# Minibinder mutations against a FeoA-like protein

The target was a ferrous iron transporter FeoA-like domain-containing protein from an unclassified Alkalinema.

Target sequence: MTDLLYPLKQLKVGERAVIAKLHQANDYTHRKLKTLGLTLGKTITLEQGFPRYIIRLGQNRIPLSAELLAVVSVRITNRPS

Starting 87-residue binder: MPTLAELLRRVTNPEYRRFARRLVRALLRGDERRFRRIAREFERVYDREFGGEGGDVEPLSAEERRADVAAFLRYLRELARARRRAR

Structure prediction before any mutation:
């Protein structure tokens, strides 16, 4: 398996991933990511894609706006190839 | 003739699926008052979870939360309608 980065929006329900890149965004978006704990190296799991993308980070369930989805790229750790 | 569980496969969250089952049952009975009551319960749960509890920054705006709830309820109304036609 290669070290491919995927936009967070490409994660499927049940997949586990590590936040590997945070793309450039305005100050509000970066502040929101920091407040939510979405930083490099964090492990997340996609729990839901409808009606809202919701990820799990530790004990927290975090809903994601389209703006946040666009900023985060991940390396998927449990996707079969 | 898919079961209710199969129809609700898109709703992966177990708590939301429990709400969805209750909502669809109310729709199939034509019990609009019960549907609205359960819908308000779901909205309160959604607001508590994503409406800024425990912090200064709301994870979702009120407008976003309302849109999410509306999309969820619309989906369930469509499922209920489809199930009635299959009978």
């Amino acid at each position: 398996m290669t070290d491919l980065l995927y936009p967070l929006k490409q994660l499927k329900v049940g997949e586990r991933a590590v936040i590997a890149k945070l793309h450039q965004a305005n100050d509000y978006t970066h502040r929101k990511l920091k407040t939510l704990g979405l930083t490099l190296g964090k492990t997340i799991t996609l729990e839901q894609g409808f009606p809202r993308y919701i990820i799990r980070l530790g004990q927290n369930r975090i809903p994601l706006s389209a703006e946040l989805l666009a900023v985060v790229s991940v390396r998927i750790t449990n996707r079969p190839s | 003739m898919p079961t209710l569980a199969e129809l609700l496969r898109r709703v992966t969250n177990p708590e939301y699926r429990r709400f969805a089952r209750r909502l669809v049952r109310a729709l199939l009975r034509g019990d609009e008052r019960r549907f609205r009551r359960i819908a308000r319960e779901f909205e309160r749960v959604y607001d508590r979870e994503f409406g800024g509890e425990g912090g200064d920054v709301e994870p979702l705006s009120a407008e976003e939360r309302r849109a999410d709830v509306a999309a969820f309820l619309r989906y369930l109304r469509e499922l209920a309608r489809a199930r009635r036609r299959a009978r």

The site comprised target L36 in a helix, E47, Q48, I54, R56 and N60 through P63 in strands, and V13, F50, P51, R52 and Q59 in loops. All structures and binding outcomes were computed, and none was measured. Mutated residues always belong to the binder.

## R10→F/Y46→F/E64→F/D68→N

R10 lay against target F50, while Y46 grazed target P51 and R52, and E64 grazed target R52 and S65. D68 packed against target P51 and formed a salt bridge with R52.

The candidate was predicted to be strongly affinity-reducing relative to the starting design. It could not be placed reliably on the target. Neutral asparagine cannot keep the salt bridge, a plausible but unisolated cause.

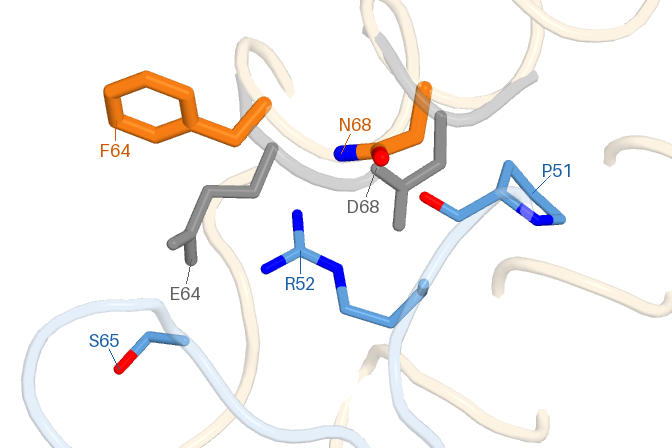
Binder D68→N/E64→F laid onto the earlier pose near target P51, R52 and S65, with old side chains gray, new ones orange and target residues blue. In every panel, a dashed line is a polar contact in that particular model; the text counts only contacts that most of the models share.

## Y16→F/E58→D/P59→D

Y16, in helix 2, touched target Q48. In the loop after helix 3, P59 rested on target P63 and E58 had no stable partner.

The model expected binding to hold, and the starting design was retained. F16 reached target P51 as well as Q48, D58 brushed target R61 through P63, and D59 lost contact. Binder V57 also met target L36, so gains and losses may have balanced.

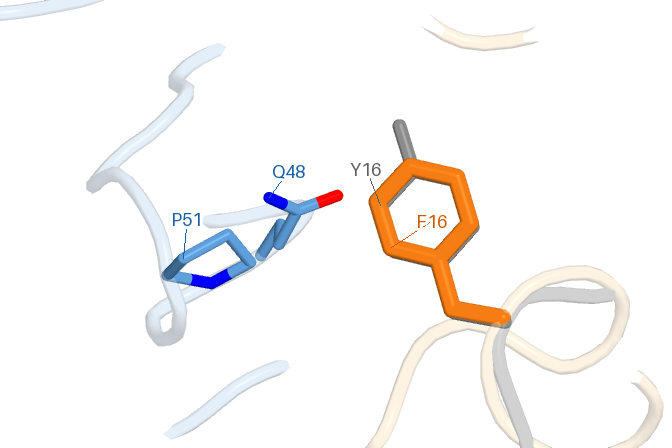
Y16→F near target Q48 and P51, with the old binder laid onto the new pose.

## R10→H/E49→R/F50→Y/E64→Q

In helix 3, E49 paired with target R61, and binder F50 covered target I54 and P63. R10 touched target F50, and E64 skimmed target R52 and S65.

Introducing these mutations gave looser predicted binding. R49 put a positive charge near target R61, and Y50 kept I54 but lost P63. Repulsion may have outweighed new bonds from binder D56 and E58 to target R61.

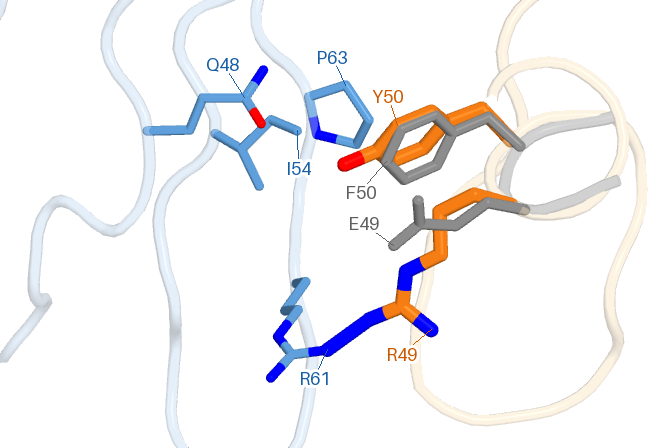
F50→Y/E49→R near target Q48, I54, R61 and P63, with the old binder laid onto the new pose.

## D68→I

D68, in helix 4, sat against target P51 and paired its charge with target R52.

Computed affinity was far lower than for the running best, and no reliable pose emerged. This single mutation suggested that a hydrophobic side chain could not replace the carboxylate beside the arginine.

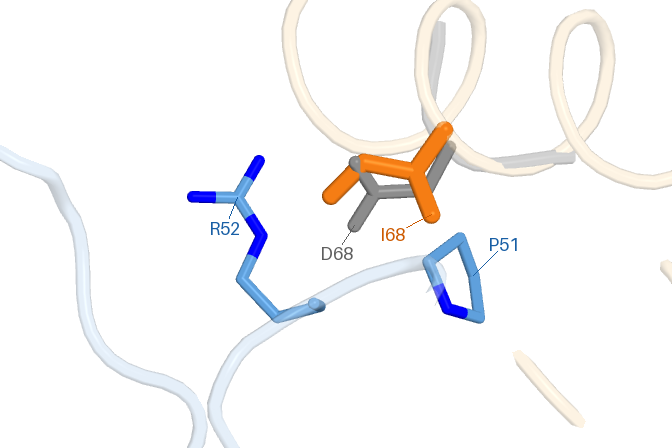
D68→I laid onto the earlier pose near target P51 and R52.

## R10→L/F50→Y/P59→A/R83→Y

R10 touched target F50, binder F50 covered target I54 and P63, and P59 also met P63. R83 had no lasting contact.

These mutations probably left binding just as tight, by prediction, and were not kept. L10 still met target F50, suggesting that packing there needed no charge. Y50 and A59 lost target P63, perhaps offset by new contacts from binder residues 56–58 to target R61 and L36.

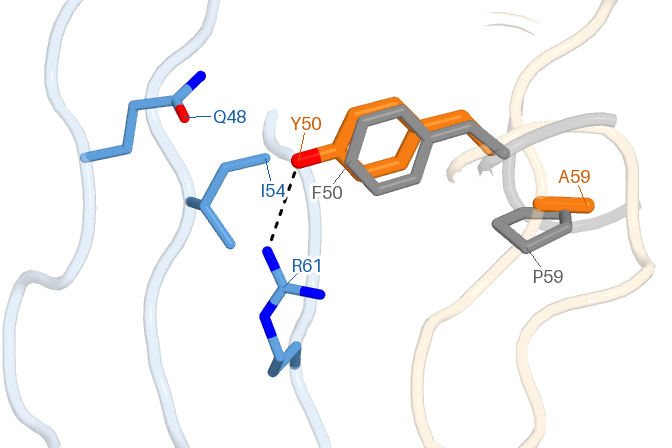
F50→Y/P59→A near target Q48, I54 and R61, with the old binder laid onto the new pose.

## L8→E/E43→A/V45→A/E64→D

L8, E43 and V45 had no stable target partners. E64, in helix 4, only grazed target R52 and S65.

This candidate seemed, in the model, to bind more strongly, and it became the running best. D64 formed a salt bridge with target R52. Binder L7 met target F50, and binder R10 and D56 gained backbone hydrogen bonds to target G49 and R61, respectively. These additions may have helped, although no mutation could be credited individually.

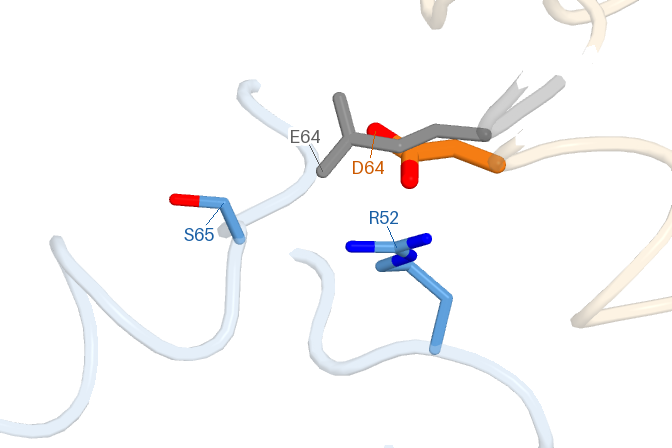
E64→D near target R52 and S65.

## Y46→V/E49→P/V57→Y/L60→A

Y46 rested on target P51, and E49 paired with target R61. In the loop, V57 contacted target R61 and P63, and L60 contacted target R52 and P63.

The prediction classed this mutant as strongly affinity-reducing, with no dependable pose. Proline removed a charge and could have disrupted helix 3, while the other mutations reshaped several packing surfaces at once.

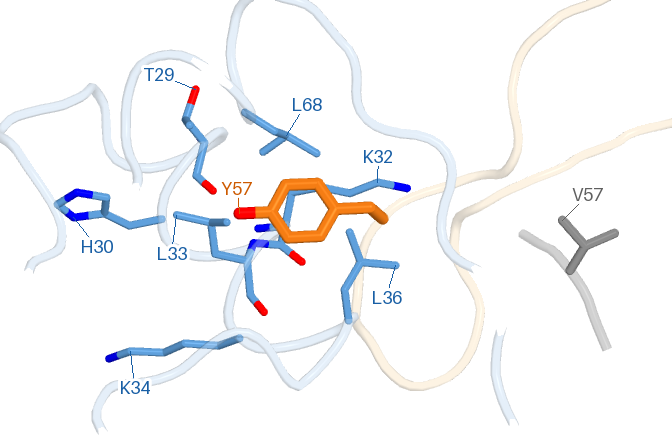
V57→Y laid onto the earlier pose near target T29, H30, K32, L33, K34, L36 and L68.

## T12→Y/D56→E/E58→R

T12 touched target V13 and hydrogen-bonded to the backbone of target E47. D56 and E58 both made backbone hydrogen bonds with target R61, and E58 also lay against target L36.

The model expected binding to fall sharply and gave no trustworthy placement. Tyrosine may have been too bulky at position 12, or R58 may have repelled target R61.

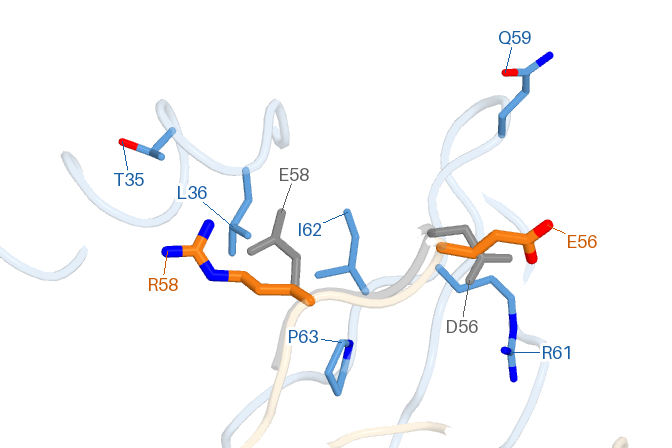
E58→R/D56→E near target T35, L36, Q59, R61, I62 and P63.

## F50→L/S61→P/E63→A

Binder F50 covered target I54 and P63, whereas binder S61 and E63 made no persistent contact.

With these mutations, predicted binding tightened, and the candidate became the running best. L50 kept only target P63, and binder Y16 gained target P51. Binder L7 left target F50, and the hydrogen bonds from binder R10 and T12 disappeared. The contacts did not explain the gain, though proline might have stiffened the loop before helix 4.

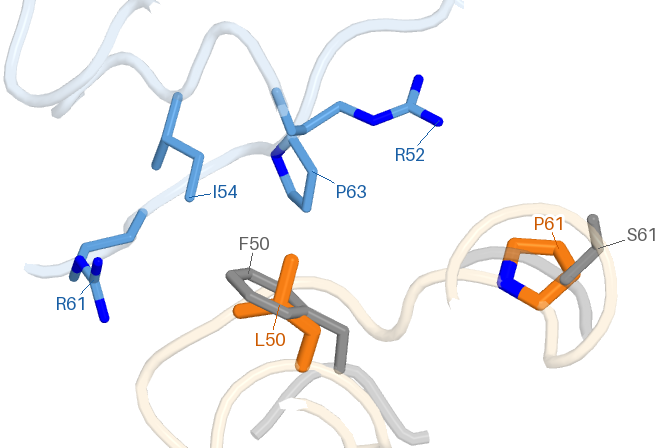
F50→L/S61→P near target R52, I54, R61 and P63.

## R10→E/D56→E/D64→E/A71→R

R10 lay on target F50, and D56 bonded to the backbone of target R61. D64 now only brushed target R52, and A71 brushed target F50.

Modelled affinity was lower than for the running best. E10 and E56 preserved their contacts, and E64 formed a salt bridge with target R52. R71 packed on target F50 and bonded to the P51 backbone, but brought positive charge close to R52, which may have cancelled those gains.

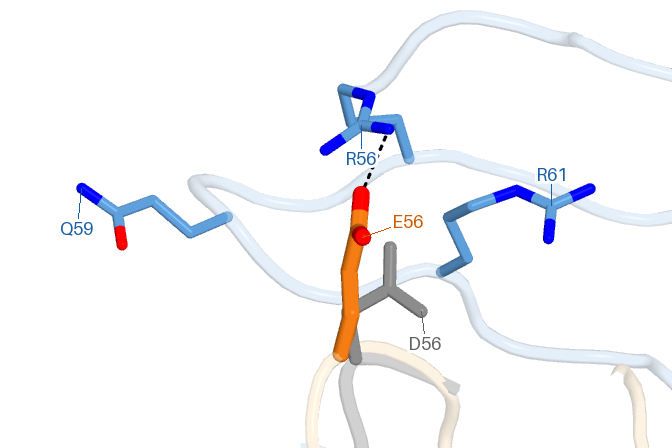
D56→E near target R56, Q59 and R61.

## E58→A

The loop residue E58 leaned on target L36 and shared a backbone hydrogen bond with target R61.

By prediction, alanine probably left the binder less tightly bound. The backbone bond survived but the L36 contact did not, suggesting that the longer side chain contributed through packing, and perhaps through its charge.

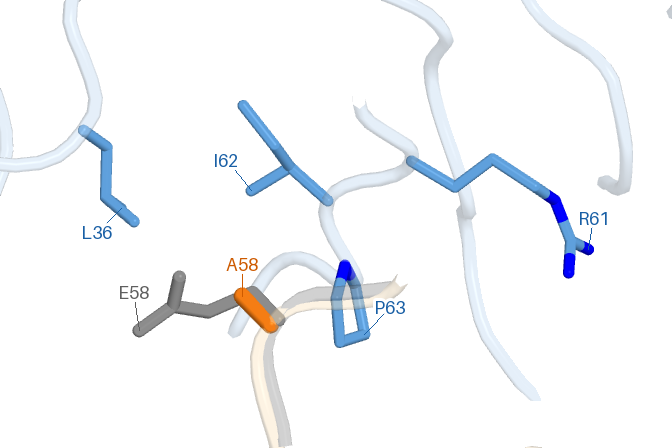
E58→A near target L36, R61, I62 and P63.

## L50→V

Binder L50, in helix 3, rested on target P63.

This variant appeared to bind far less strongly in the model. V50 still touched P63, but binder D56 lost its backbone bond to target R61, and binder V57 lost target R61 and P63. Valine, shorter and β-branched, may have supported the neighbouring loop poorly.

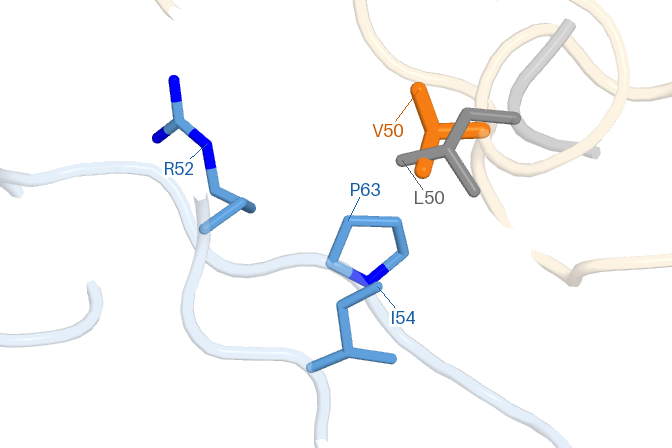
L50→V near target R52, I54 and P63.

## D68→E

D68 contacted target P51 and formed a salt bridge with target R52.

The mutation was predicted to be strongly affinity-reducing. E68 touched R52 but lost both the salt bridge and P51. Binder Y46 and L50 picked up R52, while the bonds from binder E49 and D56 to target R61 vanished. Together with the earlier substitutions, this implied that aspartate's length mattered as well as its charge.

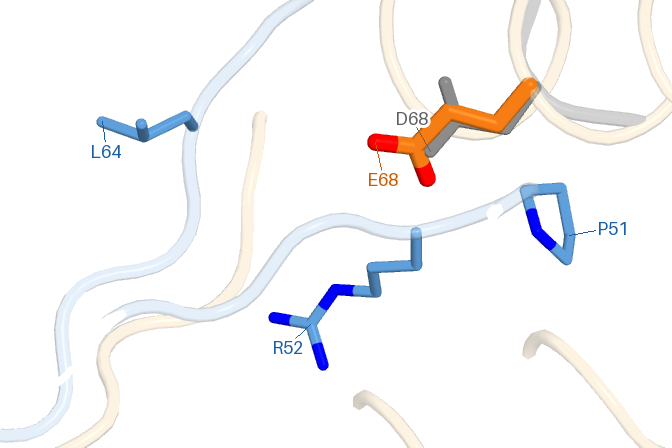
D68→E near target P51, R52 and L64, with the old binder laid onto the new pose.

## Y16→R/D56→E/V57→A

Y16 lay against target Q48 and P51, D56 bonded to the backbone of target R61, and V57 covered target R61 and P63.

The model expected binding to fall. R16 hydrogen-bonded to target Q48 but left P51, while E56 and A57 only skimmed target R61. Binder T12 regained its bond to target E47, but binder V11 and L50 lost their packing. The new polar contacts apparently did not compensate.

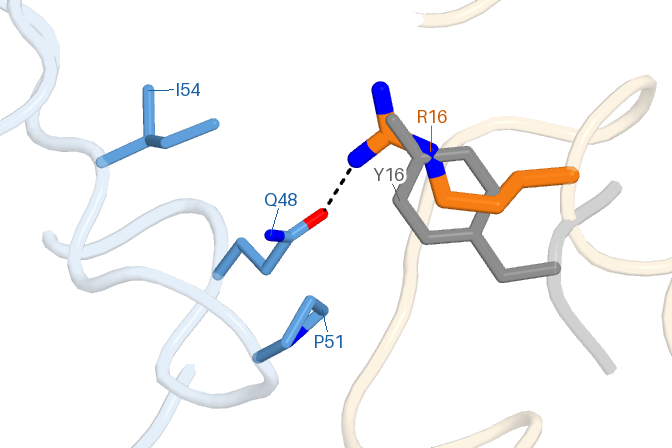
Y16→R near target Q48, P51 and I54.

## L76→A

L76, in helix 4, had no stable contact with the target.

Introducing alanine gave tighter predicted binding, and the mutation was carried forward. A76 made no target contact either, while binder L50 lost target P63 and binder F72 lost target P51. The contacts offered no explanation, although an indirect shift in helix packing was possible.

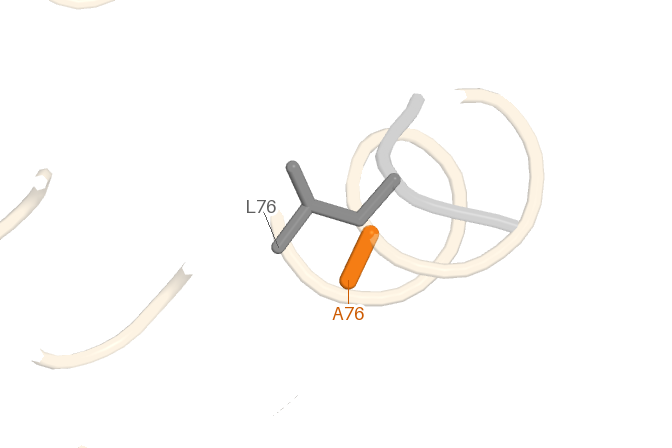
L76→A, with no target residue close enough to be drawn.

## D56→W

The loop residue D56 made a backbone hydrogen bond with target R61.

Computed affinity was lower than for the running best. W56 spread over target I54, R61 and P63, and binder E58 paired with target K32. However, the backbone bond was lost, binder E49 and V57 left target R61, and binder L50 left target I54. The large ring probably displaced more useful contacts than it supplied.

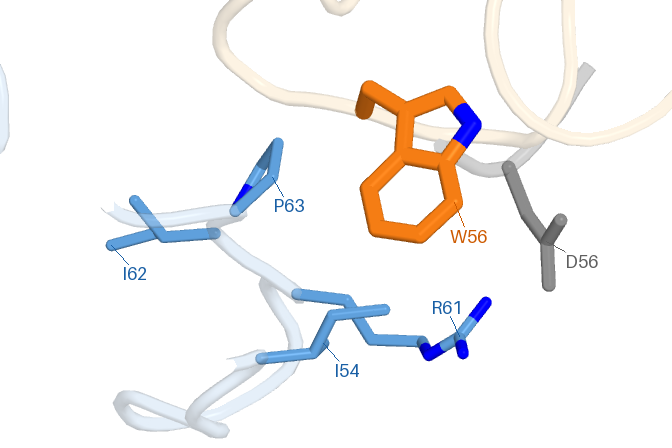
D56→W near target I54, R61, I62 and P63, with the old binder laid onto the new pose.

## Overall design and target preferences

The best design carried L8→E/E43→A/V45→A/F50→L/S61→P/E63→A/E64→D/L76→A. It had a confidently modelled interface and was predicted to bind far better than the starting design.

Final sequence: MPTLAELERRVTNPEYRRFARRLVRALLRGDERRFRRIAREFARAYDRELGGEGGDVEPLPAADRRADVAAFLRYARELARARRRAR

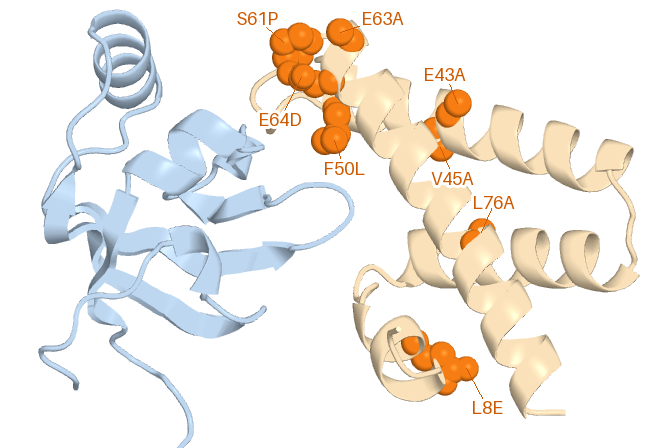
The final complex, with the target pale blue, the binder pale orange and side chains that differ from the start as orange spheres.

The predictions favored acidic partners for two target arginines: binder D68 at R52 and binder E49 at R61. Position 68 tolerated neither isoleucine nor the longer glutamate. They also favored a binder loop lying along target R61, with backbone bonds from D56 and E58, a side chain at 58 long enough to reach target L36, and hydrophobic V57 and L60 over target P63.

Packing completed the modelled interface. Binder R10, V11 and Y75 met target F50, binder Y16 and Y46 met target P51, and binder T12 met target V13. At binder position 50, beside target I54, leucine or an aromatic residue was accommodated, whereas valine was not.

The predictions argued against tryptophan at binder position 56 and alanine at 58. Less conclusively, since those mutations came in groups, they also argued against positive charge near target R52 or R61.